Q: An arginine stands out on one of the target's helices, beside a sheet rich in small and hydrophobic side chains. The target is a bacterial DUF503 domain-containing protein: MIVGIMTVELYISGATTLKEKRRVLKSIIDRIRSKYNVSISEVDNQDLWQRATLGVAAVSNETSHVSRMLDTVIRTIENNGEADLVDYSIEIL

The starting design is a 94-residue minibinder: SEEEEAELEQELRNIQRGHAVAQELLAFTEELAAQMPIEVKAAEESGPAELEKVRRRFENLGRQIPKLKRIAGIHLAVHAAEMAEVREELRRVR

How do they meet?

A: Two binder helices lie across the sheet, and binder Glu82 forms a salt bridge with that arginine, target Arg33. All structures and outcomes here are model predictions, so experiments might show otherwise. Each candidate is compared with the baseline, the best design so far.

Q: What does F28L do?

A: It is predicted to be deleterious. In the binder's first helix, Leu28 touches target Met1 and Val3 as Phe28 does, but binder Val21 loses target Val59. The smaller side chain may cover this hydrophobic patch less well.

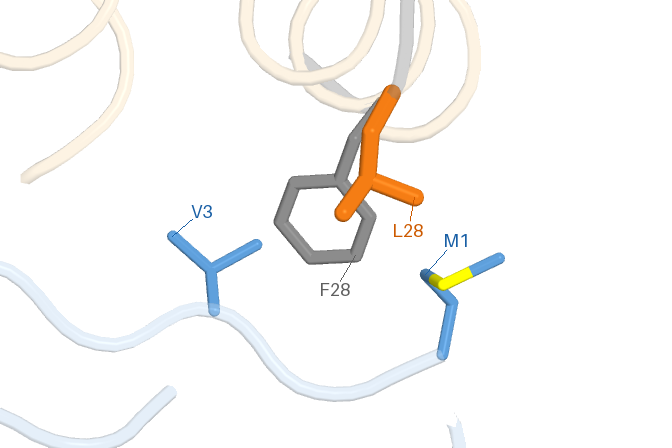
F28L beside target Met1 and Val3, with the old side chain gray, the new one orange and target residues blue. Throughout, dashed lines are the polar contacts of just the one model drawn; the text goes by what most predictions agree on, which may be fewer bonds.

Q: And N14D+R17K, earlier in that helix?

A: The pair is predicted to be neutral, so the baseline stays. Binder residue 14 still rests against target Arg33 and Ser34, and lysine, like arginine, donates a hydrogen bond to the Arg33 backbone.

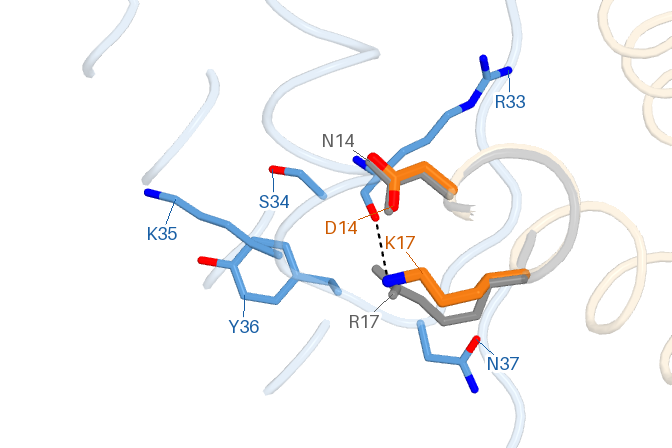
N14D+R17K near target Arg33, Ser34 and Asn37.

Q: What about F28W+N60R?

A: This brings a predicted gain and becomes the baseline. Binder Trp28 keeps target Met1 and Val3 and also reaches Leu93. In the binder's second helix, Asn60 grazes target Glu91, whereas Arg60 has no stable partner. The wider ring may help, but the two effects are not separated.

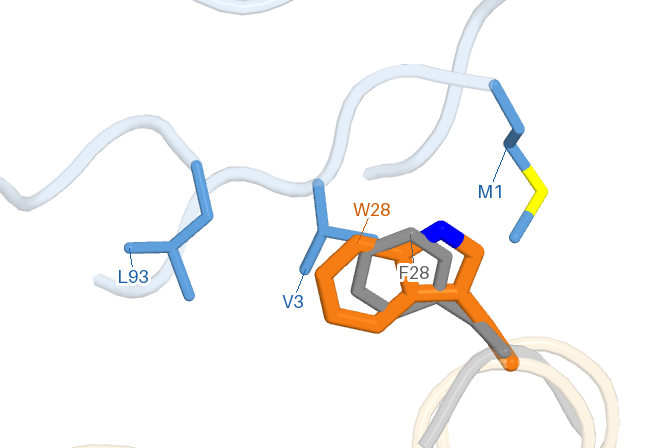
F28W with target Met1, Val3 and Leu93.

Q: How does A22V+L25F+E82I fare?

A: A large loss is predicted, and the binder cannot be placed reliably. In the baseline, its Ala22 skims target Ser39, Leu25 lies on target Val3 and Ile5, and Glu82 pairs with target Arg33. Crowding or removal of that charge could be responsible.

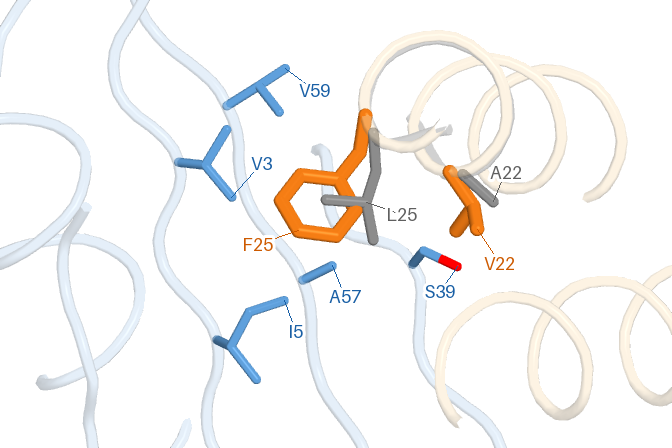
A22V and L25F laid onto the earlier pose, near target Val3, Ile5 and Ser39.

Q: What comes of Q64H?

A: It is expected to enhance affinity and is carried forward. In the binder's second helix, Gln64 rests on target Leu93. His64 retains that contact while also packing against and hydrogen bonding to target Glu91. A flat ring with a hydrogen-bond donor seems suited to this mixed polar and hydrophobic spot.

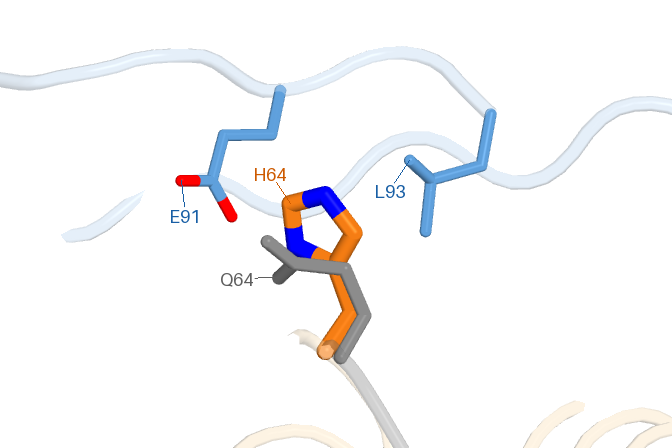
Q64H with target Glu91 and Leu93.

Q: And M36E+L68I+H75N?

A: The trio is predicted to be beneficial, and all three join the baseline. Binder His75 hydrogen bonds to target Ser39 and the Gly55 backbone. Asn75 does too, adding bonds to Ser41 and the Ser39 backbone, plausibly because a compact amide can both donate and accept. Binder Ile68 keeps target Ile5 but gives up Leu93, while position 36 has no lasting target contact either way. No single substitution can take the credit.

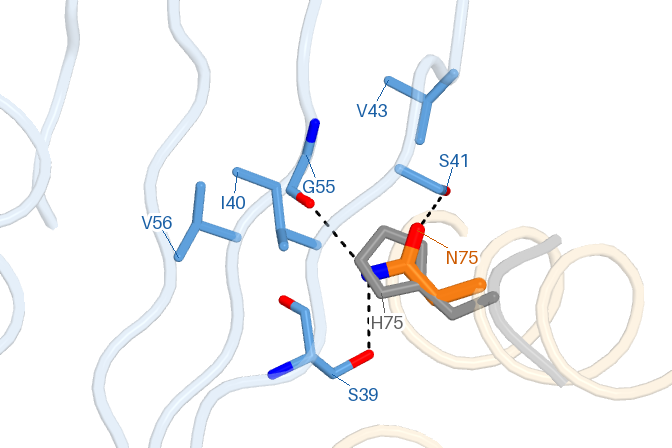
H75N among target Ser39, Ser41 and Gly55.

Q: What happens with E24L+K67Y+N75T?

A: Affinity is expected to be greatly reduced. Binder Tyr67 hydrogen bonds to target Thr7 but lacks Lys67's salt bridge to Glu91 and hydrogen bond to Ser89. Binder Thr75 keeps target Ser39 and Ser41 but misses both backbone bonds, and Leu24 only brushes target Met1, where Glu24 packs. The missing polar links are a likely cause.

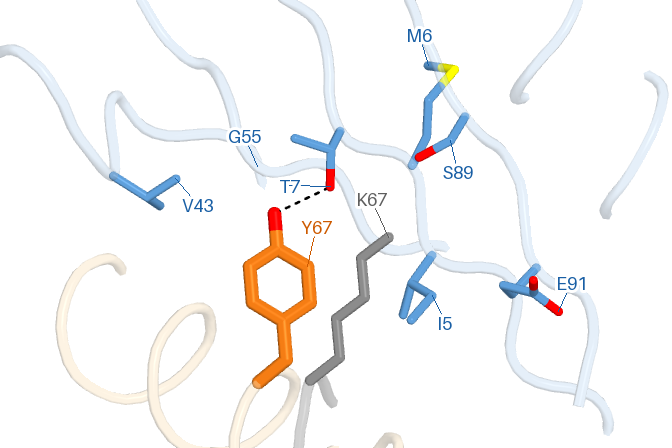
K67Y near target Ile5, Thr7, Ser89 and Glu91.

Q: What is the result of G18Y+L25F+H79E?

A: It is predicted to be strongly deleterious. Binder Tyr18 puts a ring against target Arg33 and Ser34 where glycine has no side chain, and Phe25 moves off target Val3 toward Ser39 and Ala57. Binder Glu79 trades histidine's hydrogen bonds to target Arg33 and Ser39 for a salt bridge with Arg33. The pose shifts, perhaps pushed by the added bulk, and binder Glu11 loses its salt bridge to target Lys26.

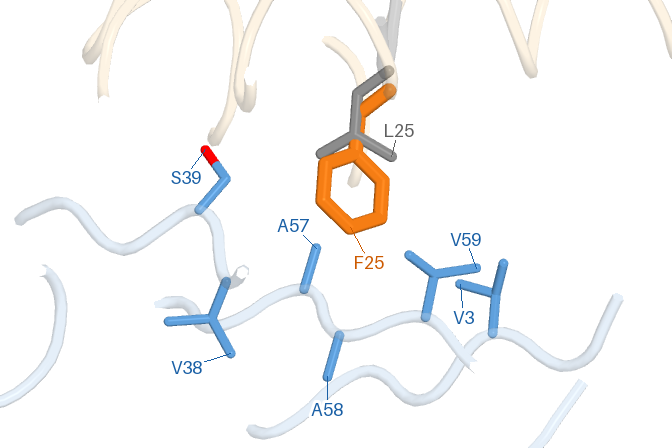
L25F near target Val3, Ser39, Ala57 and Val59, with the old binder laid onto the new pose.

Q: How about V21A+E24N+K67E?

A: The prediction is a loss. Binder Val21 nestles against target Asn37, Ser39 and Ala57 through Val59, a surface alanine scarcely reaches. Binder Asn24 has little contact with target Met1. Binder Glu67 forfeits the salt bridge to target Glu91 and may repel it, and binder Arg70's bridge to target Asp44 also disappears.

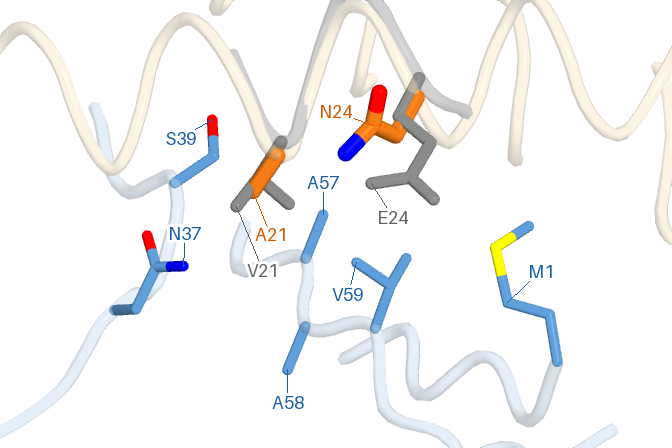
V21A and E24N near target Met1, Asn37, Ser39 and Val59.

Q: What does W28F show?

A: The reversal is predicted to be neutral, and Trp28 stays. Binder Phe28 now touches the same target Met1, Val3 and Leu93. Either ring seems adequate here, which cautions against crediting the earlier gain to tryptophan alone.

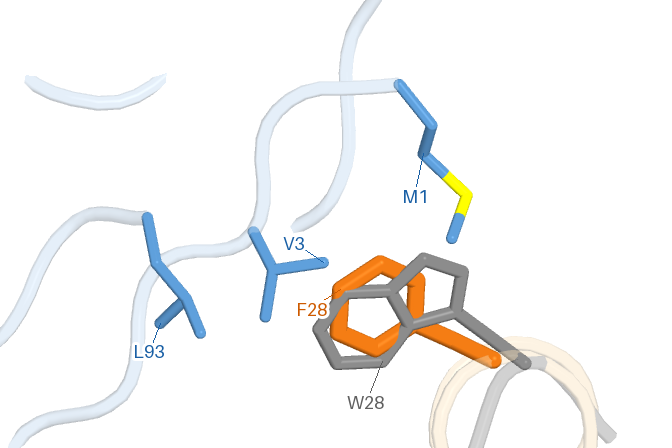
W28F with target Met1, Val3 and Leu93.

Q: And A22E?

A: This single substitution gives a large predicted loss. Binder Glu22 gains a hydrogen bond to target Ser39, which alanine only skims, but the pose shifts. Binder Glu11 parts from target Lys26, and binder Asn14 from target Arg33. The space probably cannot take a long, charged side chain.

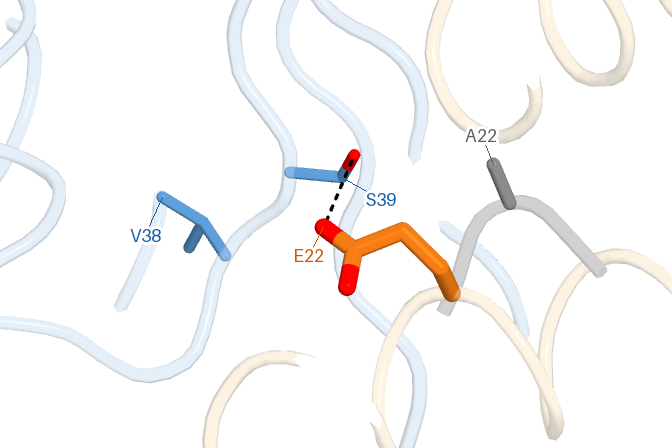
A22E beside target Val38 and Ser39.

Q: Where does E24K+K67Q+I71F land?

A: It is expected to reduce affinity sharply. Binder Ile71 sits on target Ile5 and Gly55, and Phe71 spreads further, onto Val43, Val56 and Ala57. However, binder Asn75 loses its bond to the target Ser39 backbone, Gln67 no longer engages target Glu91, and Lys24 hardly meets target Met1.

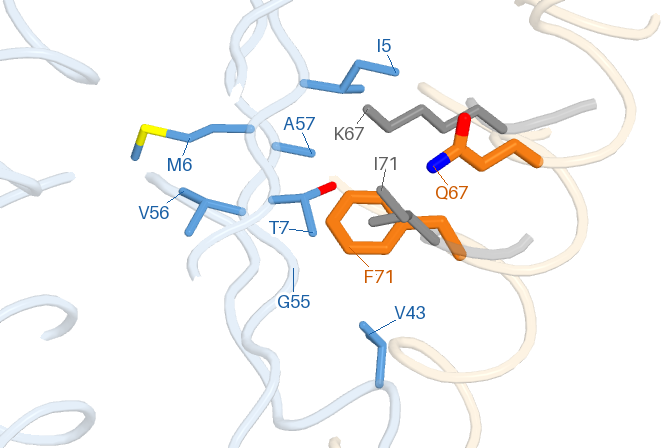
K67Q and I71F near target Ile5, Thr7, Val43 and Gly55.

Q: What about I71F alone?

A: That too is predicted to be strongly deleterious, so it suffices for a large loss. The ring adds target Val43, yet binder Lys67 loses target Ile5 and Ser89, and binder Val21 loses target Ala58. Phenylalanine may be too bulky here, disturbing the neighbouring contacts.

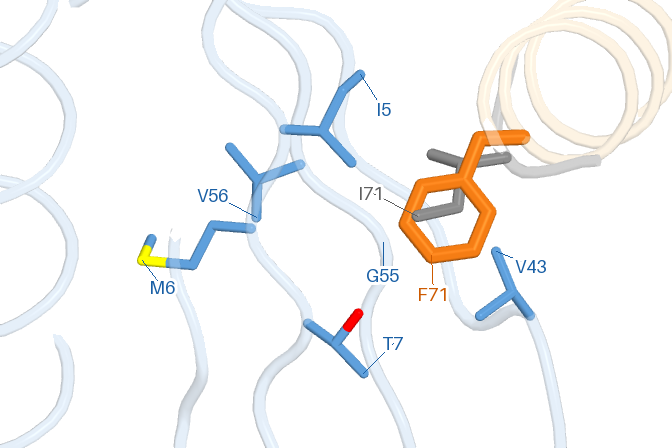
I71F with target Ile5, Val43 and Gly55.

Q: How does E11P+L25F compare?

A: It yields a predicted loss. Binder Phe25 extends leucine's contacts with target Val3 and Val59 to Gly4, Ile5, Ala57 and Ala58. Binder Pro11 escapes the like charge of target Asp30 but drops the salt bridge to Lys26, and proline may strain the helix. Wider contact does not rescue the pair.

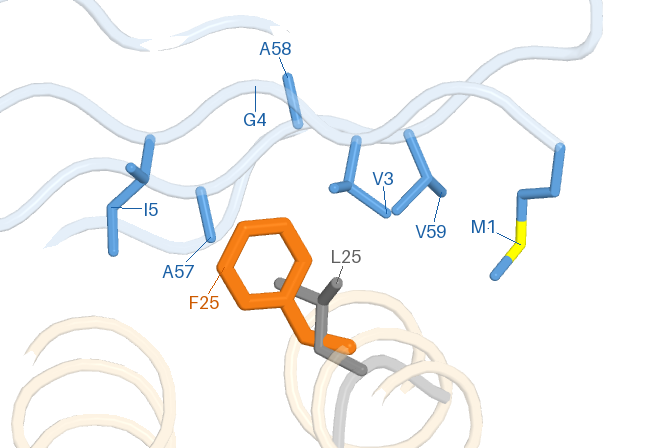
L25F among target Val3, Ile5, Ala57 and Val59.

Q: And L25W+I68P?

A: A large predicted loss follows, with no trustworthy placement of the binder. Its Leu25 normally lies on target Val3 and Val59, and its Ile68 on target Ile5. Tryptophan may overfill the first site and proline may bend the second helix, but there are no new contacts to judge by.

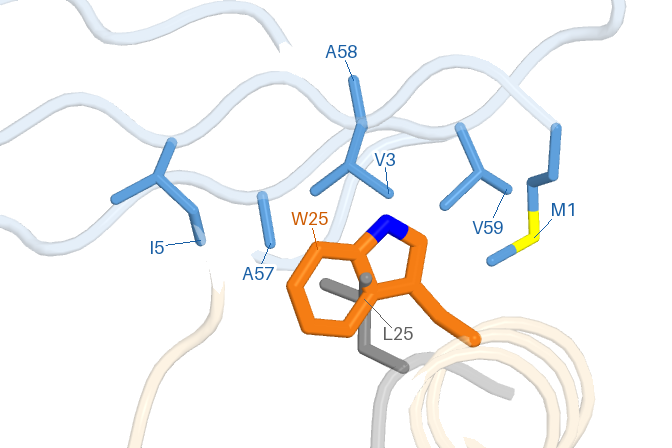
L25W laid onto the earlier pose, near target Val3, Ile5 and Val59.

Q: What does N14S+K67P+I74M do?

A: The set is expected to reduce affinity. Binder Ser14 retains little of asparagine's contact with target Arg33, while Met74 touches target Val43 as isoleucine does. Binder Pro67 loses lysine's bonds to target Ser89 and Glu91, and binder Arg70 lets go of target Val43 and Asp44, possibly through helix distortion.

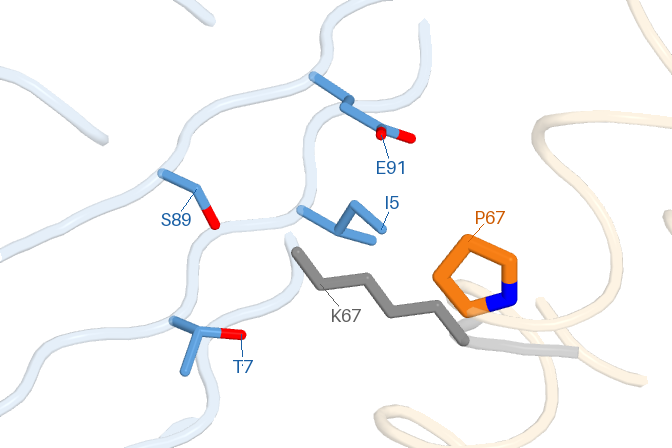
K67P near target Ile5, Ser89 and Glu91.

Q: Which design is best overall?

A: The baseline carrying F28W+M36E+N60R+Q64H+L68I+H75N, a large predicted gain over the start, with a confidently modelled interface: SEEEEAELEQELRNIQRGHAVAQELLAWTEELAAQEPIEVKAAEESGPAELEKVRRRFERLGRHIPKIKRIAGINLAVHAAEMAEVREELRRVR

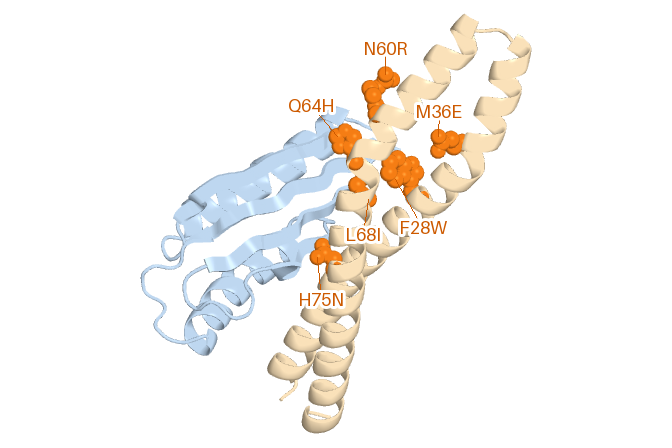
The final complex, target pale blue and binder pale orange, with side chains that differ from the start as orange spheres.

Q: What does this target want from a binder?

A: The predictions favor an aromatic ring at binder position 28, over target Met1, Val3 and Leu93, and medium aliphatic side chains at 21, 25, 68 and 71 across the sheet. Around target Glu91 they favor histidine at binder position 64 and, on evidence from combined substitutions, lysine at 67. The best design also sets Asn75 among target Ser39, Ser41 and Gly55, and pairs its Glu11, Arg70 and Glu82 with target Lys26, Asp44 and Arg33.

The predictions argue against leucine at binder position 28, glutamate in place of the small Ala22, and phenylalanine at 71. Aromatics at 25 and prolines within the helices also fare poorly, though always alongside other substitutions. An added contact appears to be worth having only when the rest of the interface stays in place.